# An antibody Fv against a cupin domain protein

The target is an (S)-ureidoglycine aminohydrolase cupin domain-containing protein.

Target sequence: MPCHVKKAQSLFPTLTPVIHTFAIQELLGHAEKENPATFGIFTIDGGNPTSYNKLPFHGFVVVTEGQGFVEDLDKPGQSTTMEVGDILHVHPGTSFRWGSTTKCKGFYVHLKALGDPVFVNGLY

Starting Fv, numbered sequentially along each chain: VH: EVQLVESGGNLVQPGGSLRLSCEVSGFTLKNYPMSWVRQAPGQGLEWLSIIKRDGKIHYAESVKDRFTISRPDSKNTLYLQMNSLRAEDTGTYFCARYELTRKEMKTVWGQGTTVTVSS VL: DIQMTQSPSSLSASVGDRVTITCQASQDVVQFLNWYQQKPGKAPKLLIYGFDFLATGVSSKFSGSGSGTHFTLTISSLQPEDIATYYCQQIIYKSFSFGGGTKVEIK

The two are predicted to dock like this:
Amino acid sequence: MPCHVKKAQSLFPTLTPVIHTFAIQELLGHAEKENPATFGIFTIDGGNPTSYNKLPFHGFVVVTEGQGFVEDLDKPGQSTTMEVGDILHVHPGTSFRWGSTTKCKGFYVHLKALGDPVFVNGLY
Amino acid sequence: EVQLVESGGNLVQPGGSLRLSCEVSGFTLKNYPMSWVRQAPGQGLEWLSIIKRDGKIHYAESVKDRFTISRPDSKNTLYLQMNSLRAEDTGTYFCARYELTRKEMKTVWGQGTTVTVSS
Amino acid sequence: DIQMTQSPSSLSASVGDRVTITCQASQDVVQFLNWYQQKPGKAPKLLIYGFDFLATGVSSKFSGSGSGTHFTLTISSLQPEDIATYYCQQIIYKSFSFGGGTKVEIK
């Protein structure tokens, strides 16, 4: 399919939780061996932050509503606020922590095959 | 008021078969991941199987090919069909519901039903 | 299947003691680790999910920590009502294996 538009805005209330404060949904992408990519949307509710140990791919995040924060766990105590329009790049091998004191929404790109499980608990 | 009630536990001989039931009330069964977990006398918990909301099923290696989990659409009852039973299958069998919402994670468990496999 | 190894398998401690139980996974389970309390003759009760979130109605004397493959459950001040067996469980992939359990008793 040469062009594929996914209407994402109405999907934000329906995201599957990874943990109660963090939910994602993969929307678009491909699983080709060269340059795989997955685009999705996320929400973060106020509350306890979430972490990931040693991300195995490049991750990119754009905040579209609210604000969040991110912390590199190799530099603990150095949290960076993310606001609307801010772009985050998480390099492979990075351990990091993220959350929001209120609410945060946005889009992400993971340089991984669409459908490969990451940030998905086994319940869903 | 969410409830899970297991039944069908019995004394059976090795090589026999048994079907356990988990009747649920207060929720629609197919909307939640459901699991069977057993516990031999004096031993730890052993996860056996899960059926997810989308119908995907997974089994522990110890019971794969002998046990079958099911949830027929016409009933609000989870089943565990157990074939080729062995002495090590003796124990209390629980059904469990998992739930993860935007507020919390919950589990709901039945009281268990006892299976004894002996000559 | 992911193997979950708990230690110790049993322990005995005095009232008021701080108790720590460990759980190690054979593969990275990220944060998808639960802790349960089970009293004799009863079904398990969820204490902690996502390695460090308290379940609703659970005392704050219970806490979880860890990440990846190594996790701990801590009871800050052991009381008689905490006599039970404690289990970790991973829920990351296709199997939901439990640890072998840790039986906690009071001296």

All structures and changes in binding described here are computed predictions, not measurements.

## The heavy-chain and light-chain CDR3 loops

Design 1 makes heavy-chain L100M/R102S and light-chain I92H, which are predicted to make the Fv bind far better than the starting design. In CDR-L3, I92 made only a backbone hydrogen bond with target G122, whereas histidine bonds to the backbone of target P117 and V118. In CDR-H3, M100 keeps leucine's packing against target I19 and Y124 but loses its other contacts. S102 gives up arginine's interactions with target P17, T43 and D45, while neighbouring heavy-chain K103 gains a backbone hydrogen bond to target N48.

Histidine's polar ring may suit the exposed target backbone, and serine may let its loop settle differently, but their contributions cannot be separated. All three replacements carry forward as the incumbent.

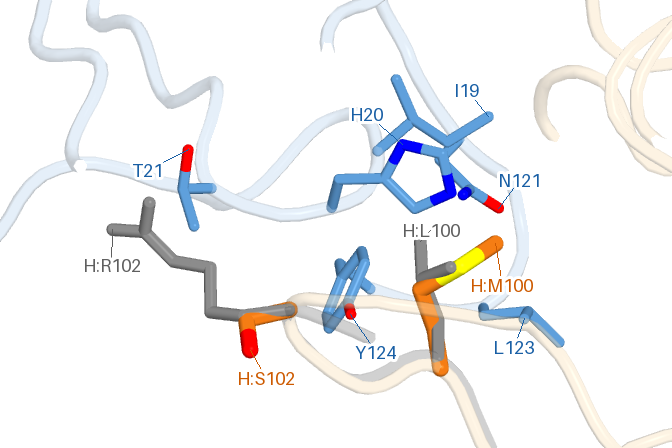
Heavy-chain L100M/R102S near target I19, H20, T21 and Y124, with the old binder laid onto the new pose, old side chains gray, new ones orange and target residues blue. Dashes in these pictures mark polar contacts in a single prediction; the text counts only contacts that most of the models share.

With heavy-chain T107V and light-chain F96L installed, design 2 is expected to prove a better binder than the incumbent. In CDR-L3, F96 lay against target G122 and L123, and the smaller leucine keeps only L123. Position 107 in CDR-H3 has no stable target contact before or after. Heavy-chain I50 and K52 gain packing against target L123, and heavy-chain P33 against target Y124, while the light chain loses contacts with target T50, S51 and R97. A closer fit around the end of the target chain may outweigh those losses. Both replacements join the incumbent.

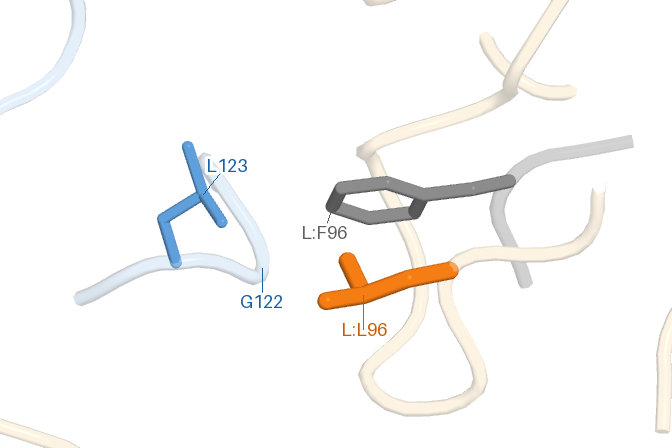
Light-chain F96L beside target G122 and L123.

## The CDR1 loops and the CDR-L2 region

Design 3 sets light-chain F32H/Y49F against the incumbent, and predicted binding favors the incumbent by a wide margin. F32 in CDR-L1 covered target V18, F119, V120 and N121. Histidine bonds to the backbone of target V18 and touches I19 and N121, leaving F119 and V120. At framework position 49, removing the hydroxyl costs the hydrogen bond to target H20, and packing against I19 also goes. Either replacement could be responsible, and neither is kept.

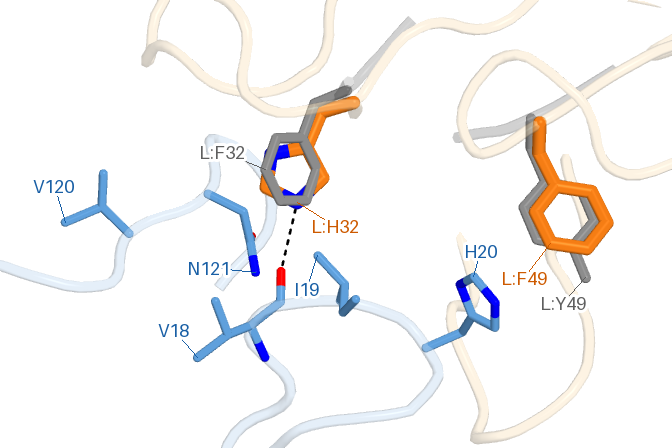
Light-chain F32H/Y49F near target V18, I19, H20 and N121, with the old binder laid onto the new pose.

Design 4, heavy-chain P33T/T101L with light-chain Q31D, is predicted to be strongly detrimental to binding. In the incumbent, P33 in CDR-H1 rests against target L123 and Y124, and T101 in CDR-H3 only grazes target H20. Q31 in CDR-L1 lies against target Y52 and bonds to the backbone of N53. The variant cannot be placed reliably on the target, so there are no new contacts to explain the result. The incumbent stays.

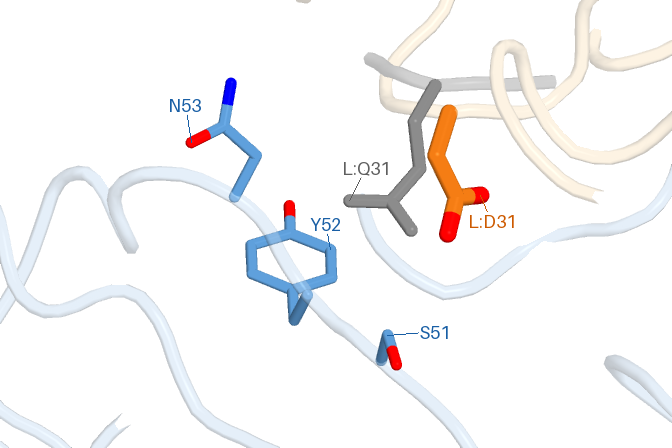
Light-chain Q31D near target S51, Y52 and N53, with the variant laid onto the earlier pose.

Design 5 carries light-chain F32S/F51L/F53L, which makes the Fv bind worse in the prediction. S32 merely brushes target V18 and I19, where phenylalanine covered a broad patch. In CDR-L2, position 51 loses a marginal contact with target N53, and L53 keeps target H20 while trading I19 for N48. The pose shifts, and heavy-chain M100 leaves target I19 and H20. Lost aromatic surface is a plausible cause, and the design is set aside.

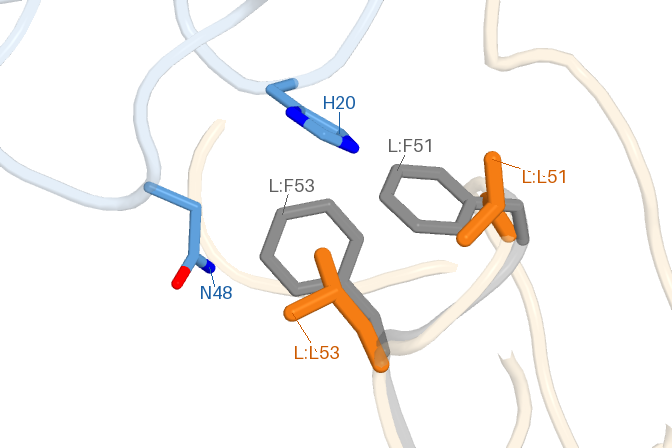
Light-chain F51L/F53L with target H20 and N48, the old binder laid onto the new pose.

## Around the target's C-terminal loop

With heavy-chain K52H/S102G and light-chain V30Q in place, design 6 is expected to be a far inferior binder. K52 in CDR-H2 bonded to the backbone of target G122 and lay along L123 and Y124, whereas the shorter histidine engages only L123. G102 loses serine's backbone hydrogen bond with target N48, and heavy-chain M100 lets go of target H20 and Y124. In CDR-L1, Q30 gains a hydrogen bond to target N53 but gives up V118. That gain apparently cannot offset the losses, and the incumbent stands.

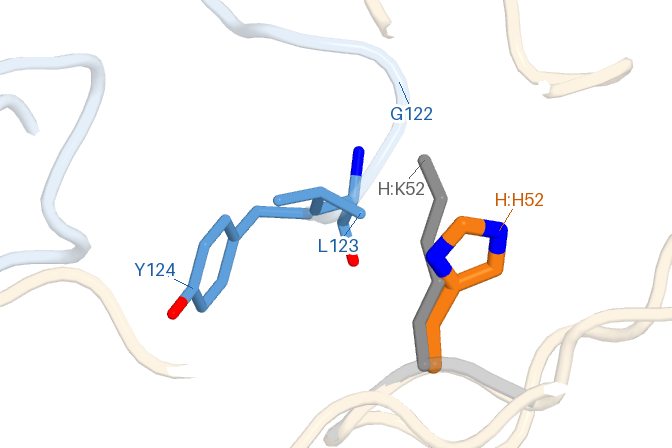
Heavy-chain K52H beside target G122, L123 and Y124, with the old binder laid onto the new pose.

Design 7 compares heavy-chain R53S/Y98L/T101V with the incumbent, and the incumbent has a large computed advantage. R53 in CDR-H2 rested against target Y124 and Y98 in CDR-H3 against target L123, while T101 hardly reached the target. Shorter side chains at 53 and 98 might leave those terminal residues less enclosed, but the variant gives no trustworthy pose to confirm this. Nothing carries forward.

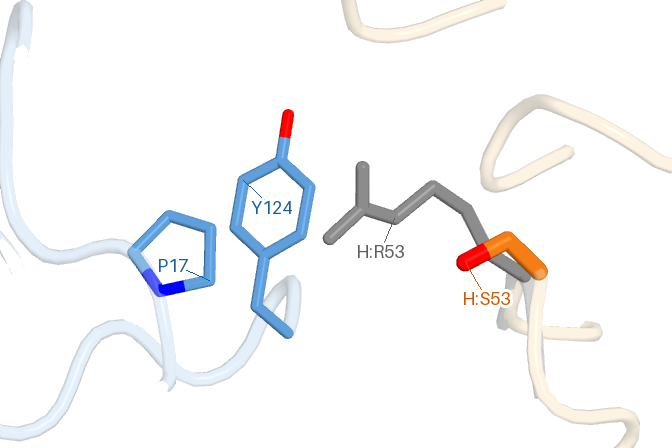
Heavy-chain R53S with target P17 and Y124, the variant laid onto the earlier pose.

Design 8, heavy-chain Y98L with light-chain F32Q, is modelled as very harmful to binding. L98 still meets target L123, as tyrosine did. Q32 retains only target N121, abandoning the hydrophobic V18, F119 and V120, and heavy-chain S102 and K103 lose their hydrogen bonds with target N48. The contacts point toward the missing ring at light-chain position 32, although Y98L may contribute. Both are dropped.

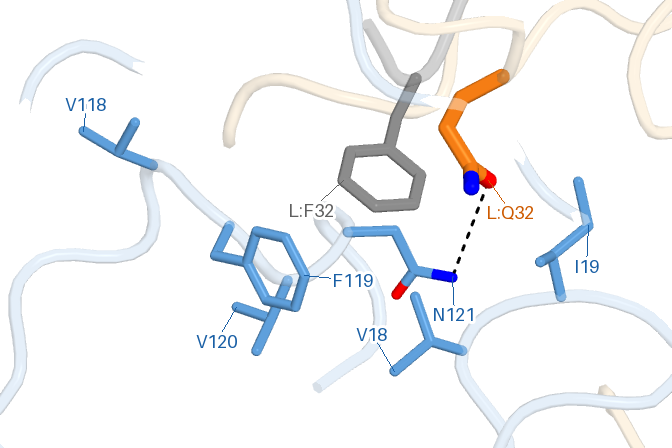
Light-chain F32Q among target V18, F119, V120 and N121.

Design 9 introduces heavy-chain S102V and light-chain F32I/I91T, predicted to make the Fv bind much worse. In CDR-L3, T91 preserves isoleucine's contacts with target G122 and L123. V102 loses the backbone bond with target N48, and light-chain Y49 loses its hydrogen bond to target H20. Like glutamine, I32 reaches only target N121, suggesting that covering this patch takes the right shape as well as hydrophobicity. The incumbent is unchanged.

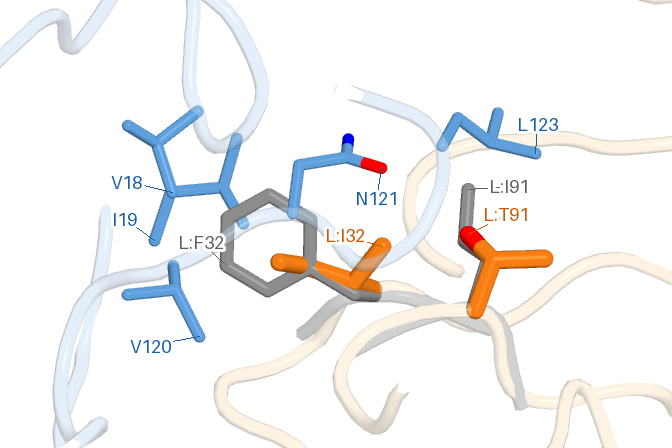
Light-chain F32I/I91T near target V18, V120, N121 and L123, with the old binder laid onto the new pose.

## CDR-H3 and its neighbours

With heavy-chain E104R and light-chain Y49F/L96I installed, design 10 is expected to prove a much poorer binder. The replacements reverse a CDR-H3 charge at the fringe of target H20, remove the tyrosine hydroxyl that can bond to H20, and move the branch point of a side chain touching target L123. No dependable pose emerges, so the cause remains open. Y49F again accompanies a large loss, though never in isolation. The incumbent remains.

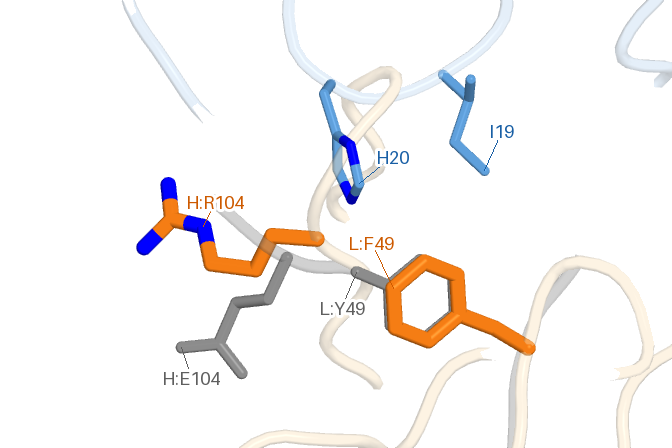
Light-chain Y49F and heavy-chain E104R near target I19 and H20, with the variant laid onto the earlier pose.

Design 11 weighs heavy-chain M100L and light-chain H92V against the incumbent, which keeps a large lead in predicted binding. The restored leucine still holds target I19 and Y124, exchanging H20 for P17 and V18. In the incumbent, H92 bonds to the backbone of target P117 and V120 and lies against both and V118. Valine keeps only the backbone bond with target G122, and the CDR-H3 bonds to target N48 disappear too. This supports a role for histidine in design 1 without isolating it. Neither replacement is kept.

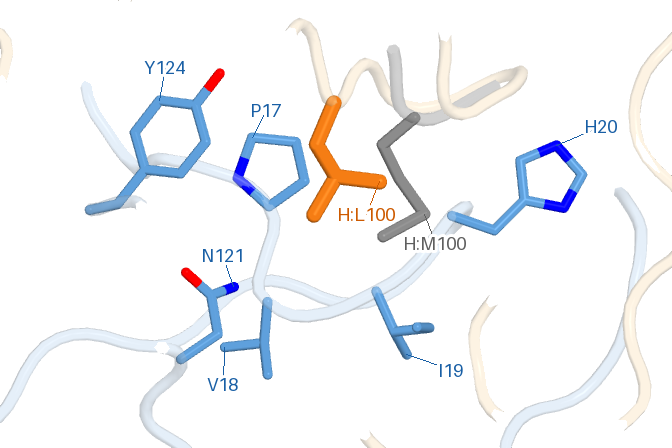
Heavy-chain M100L among target P17, V18, I19, H20 and Y124.

Design 12, heavy-chain I50V/S102T, is predicted to be highly detrimental relative to the incumbent. In CDR-H2, valine is one carbon smaller than isoleucine and no longer holds target L123. T102 trades the backbone bond with target N48 for bonds with T21 and D45. Heavy-chain M105 also leaves target L123, and heavy-chain M100 leaves target H20. Even conservative replacements seem able to loosen this fit, and both are discarded.

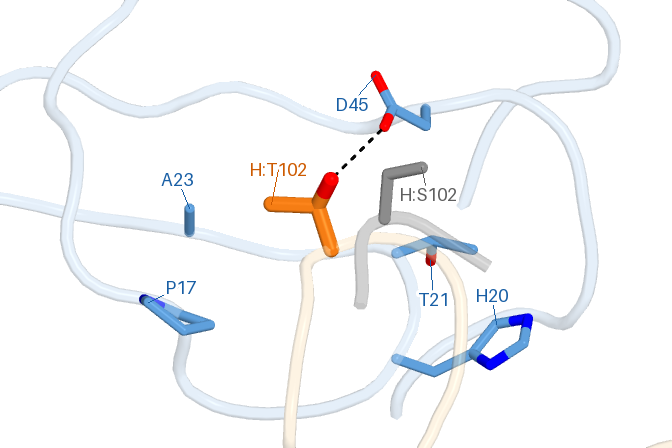
Heavy-chain S102T near target H20, T21 and D45, with the old binder laid onto the new pose.

Design 13 makes heavy-chain K52I/Y98W, and the Fv is computed to bind far worse. Isoleucine's side chain cannot reproduce lysine's hydrogen bond to the backbone of target G122, and tryptophan may crowd the space where tyrosine met target L123. These are chemical inferences only, since the variant's placement is uncertain. The incumbent holds.

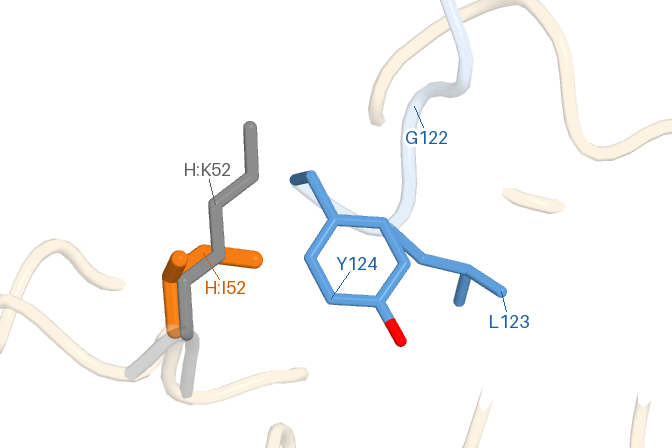
Heavy-chain K52I beside target G122, L123 and Y124, with the variant laid onto the earlier pose.

With heavy-chain S102E and light-chain F32Y in place, design 14 is expected to be a far weaker binder. Glutamate replaces the small residue whose backbone bonded with target N48, and may bring a negative charge near target D45. Tyrosine adds a hydroxyl to the ring that covered target V18, F119, V120 and N121. Either might be poorly accommodated, but there is no reliable pose to tell. Neither carries forward.

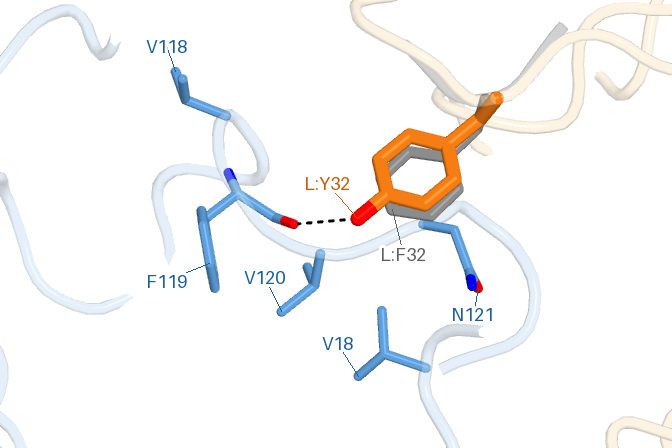
Light-chain F32Y among target V18, V118, F119, V120 and N121.

## The whole interface

The best design overall is design 2, carrying heavy-chain L100M/R102S/T107V and light-chain I92H/F96L. It is predicted to bind far better than the starting Fv, with moderate confidence in the modelled interface.

Final sequence: VH: EVQLVESGGNLVQPGGSLRLSCEVSGFTLKNYPMSWVRQAPGQGLEWLSIIKRDGKIHYAESVKDRFTISRPDSKNTLYLQMNSLRAEDTGTYFCARYEMTSKEMKVVWGQGTTVTVSS VL: DIQMTQSPSSLSASVGDRVTITCQASQDVVQFLNWYQQKPGKAPKLLIYGFDFLATGVSSKFSGSGSGTHFTLTISSLQPEDIATYYCQQIHYKSLSFGGGTKVEIK

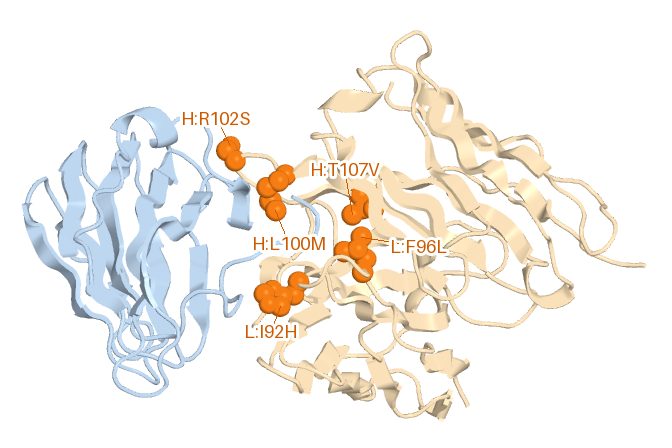
The final complex, with the target pale blue, the binder pale orange and side chains that differ from the start as orange spheres.

The predictions favor a binder that encloses target L123 and Y124 and hydrogen-bonds to the backbone just before them. Heavy-chain P33, I50, Y98, M100 and M105 and light-chain I91 and L96 supply nonpolar surface, alongside the long side chains of heavy-chain K52 and R53. Heavy-chain K52 and light-chain H92 provide polar groups for the target backbone. Nearby, the favored residues are phenylalanine at light-chain 32 over target V18, F119 and V120, tyrosine at light-chain 49 bonding to target H20, and a small serine at heavy-chain 102, where the loop backbone meets target N48.

The predictions disfavor designs that replace light-chain F32 or H92, remove the light-chain Y49 hydroxyl, shorten the heavy-chain side chains around target L123 and Y124, or pull CDR-H3 away from target N48. New hydrogen bonds elsewhere do not rescue such designs. Because every replacement is tried alongside others, these preferences for individual positions remain inferences.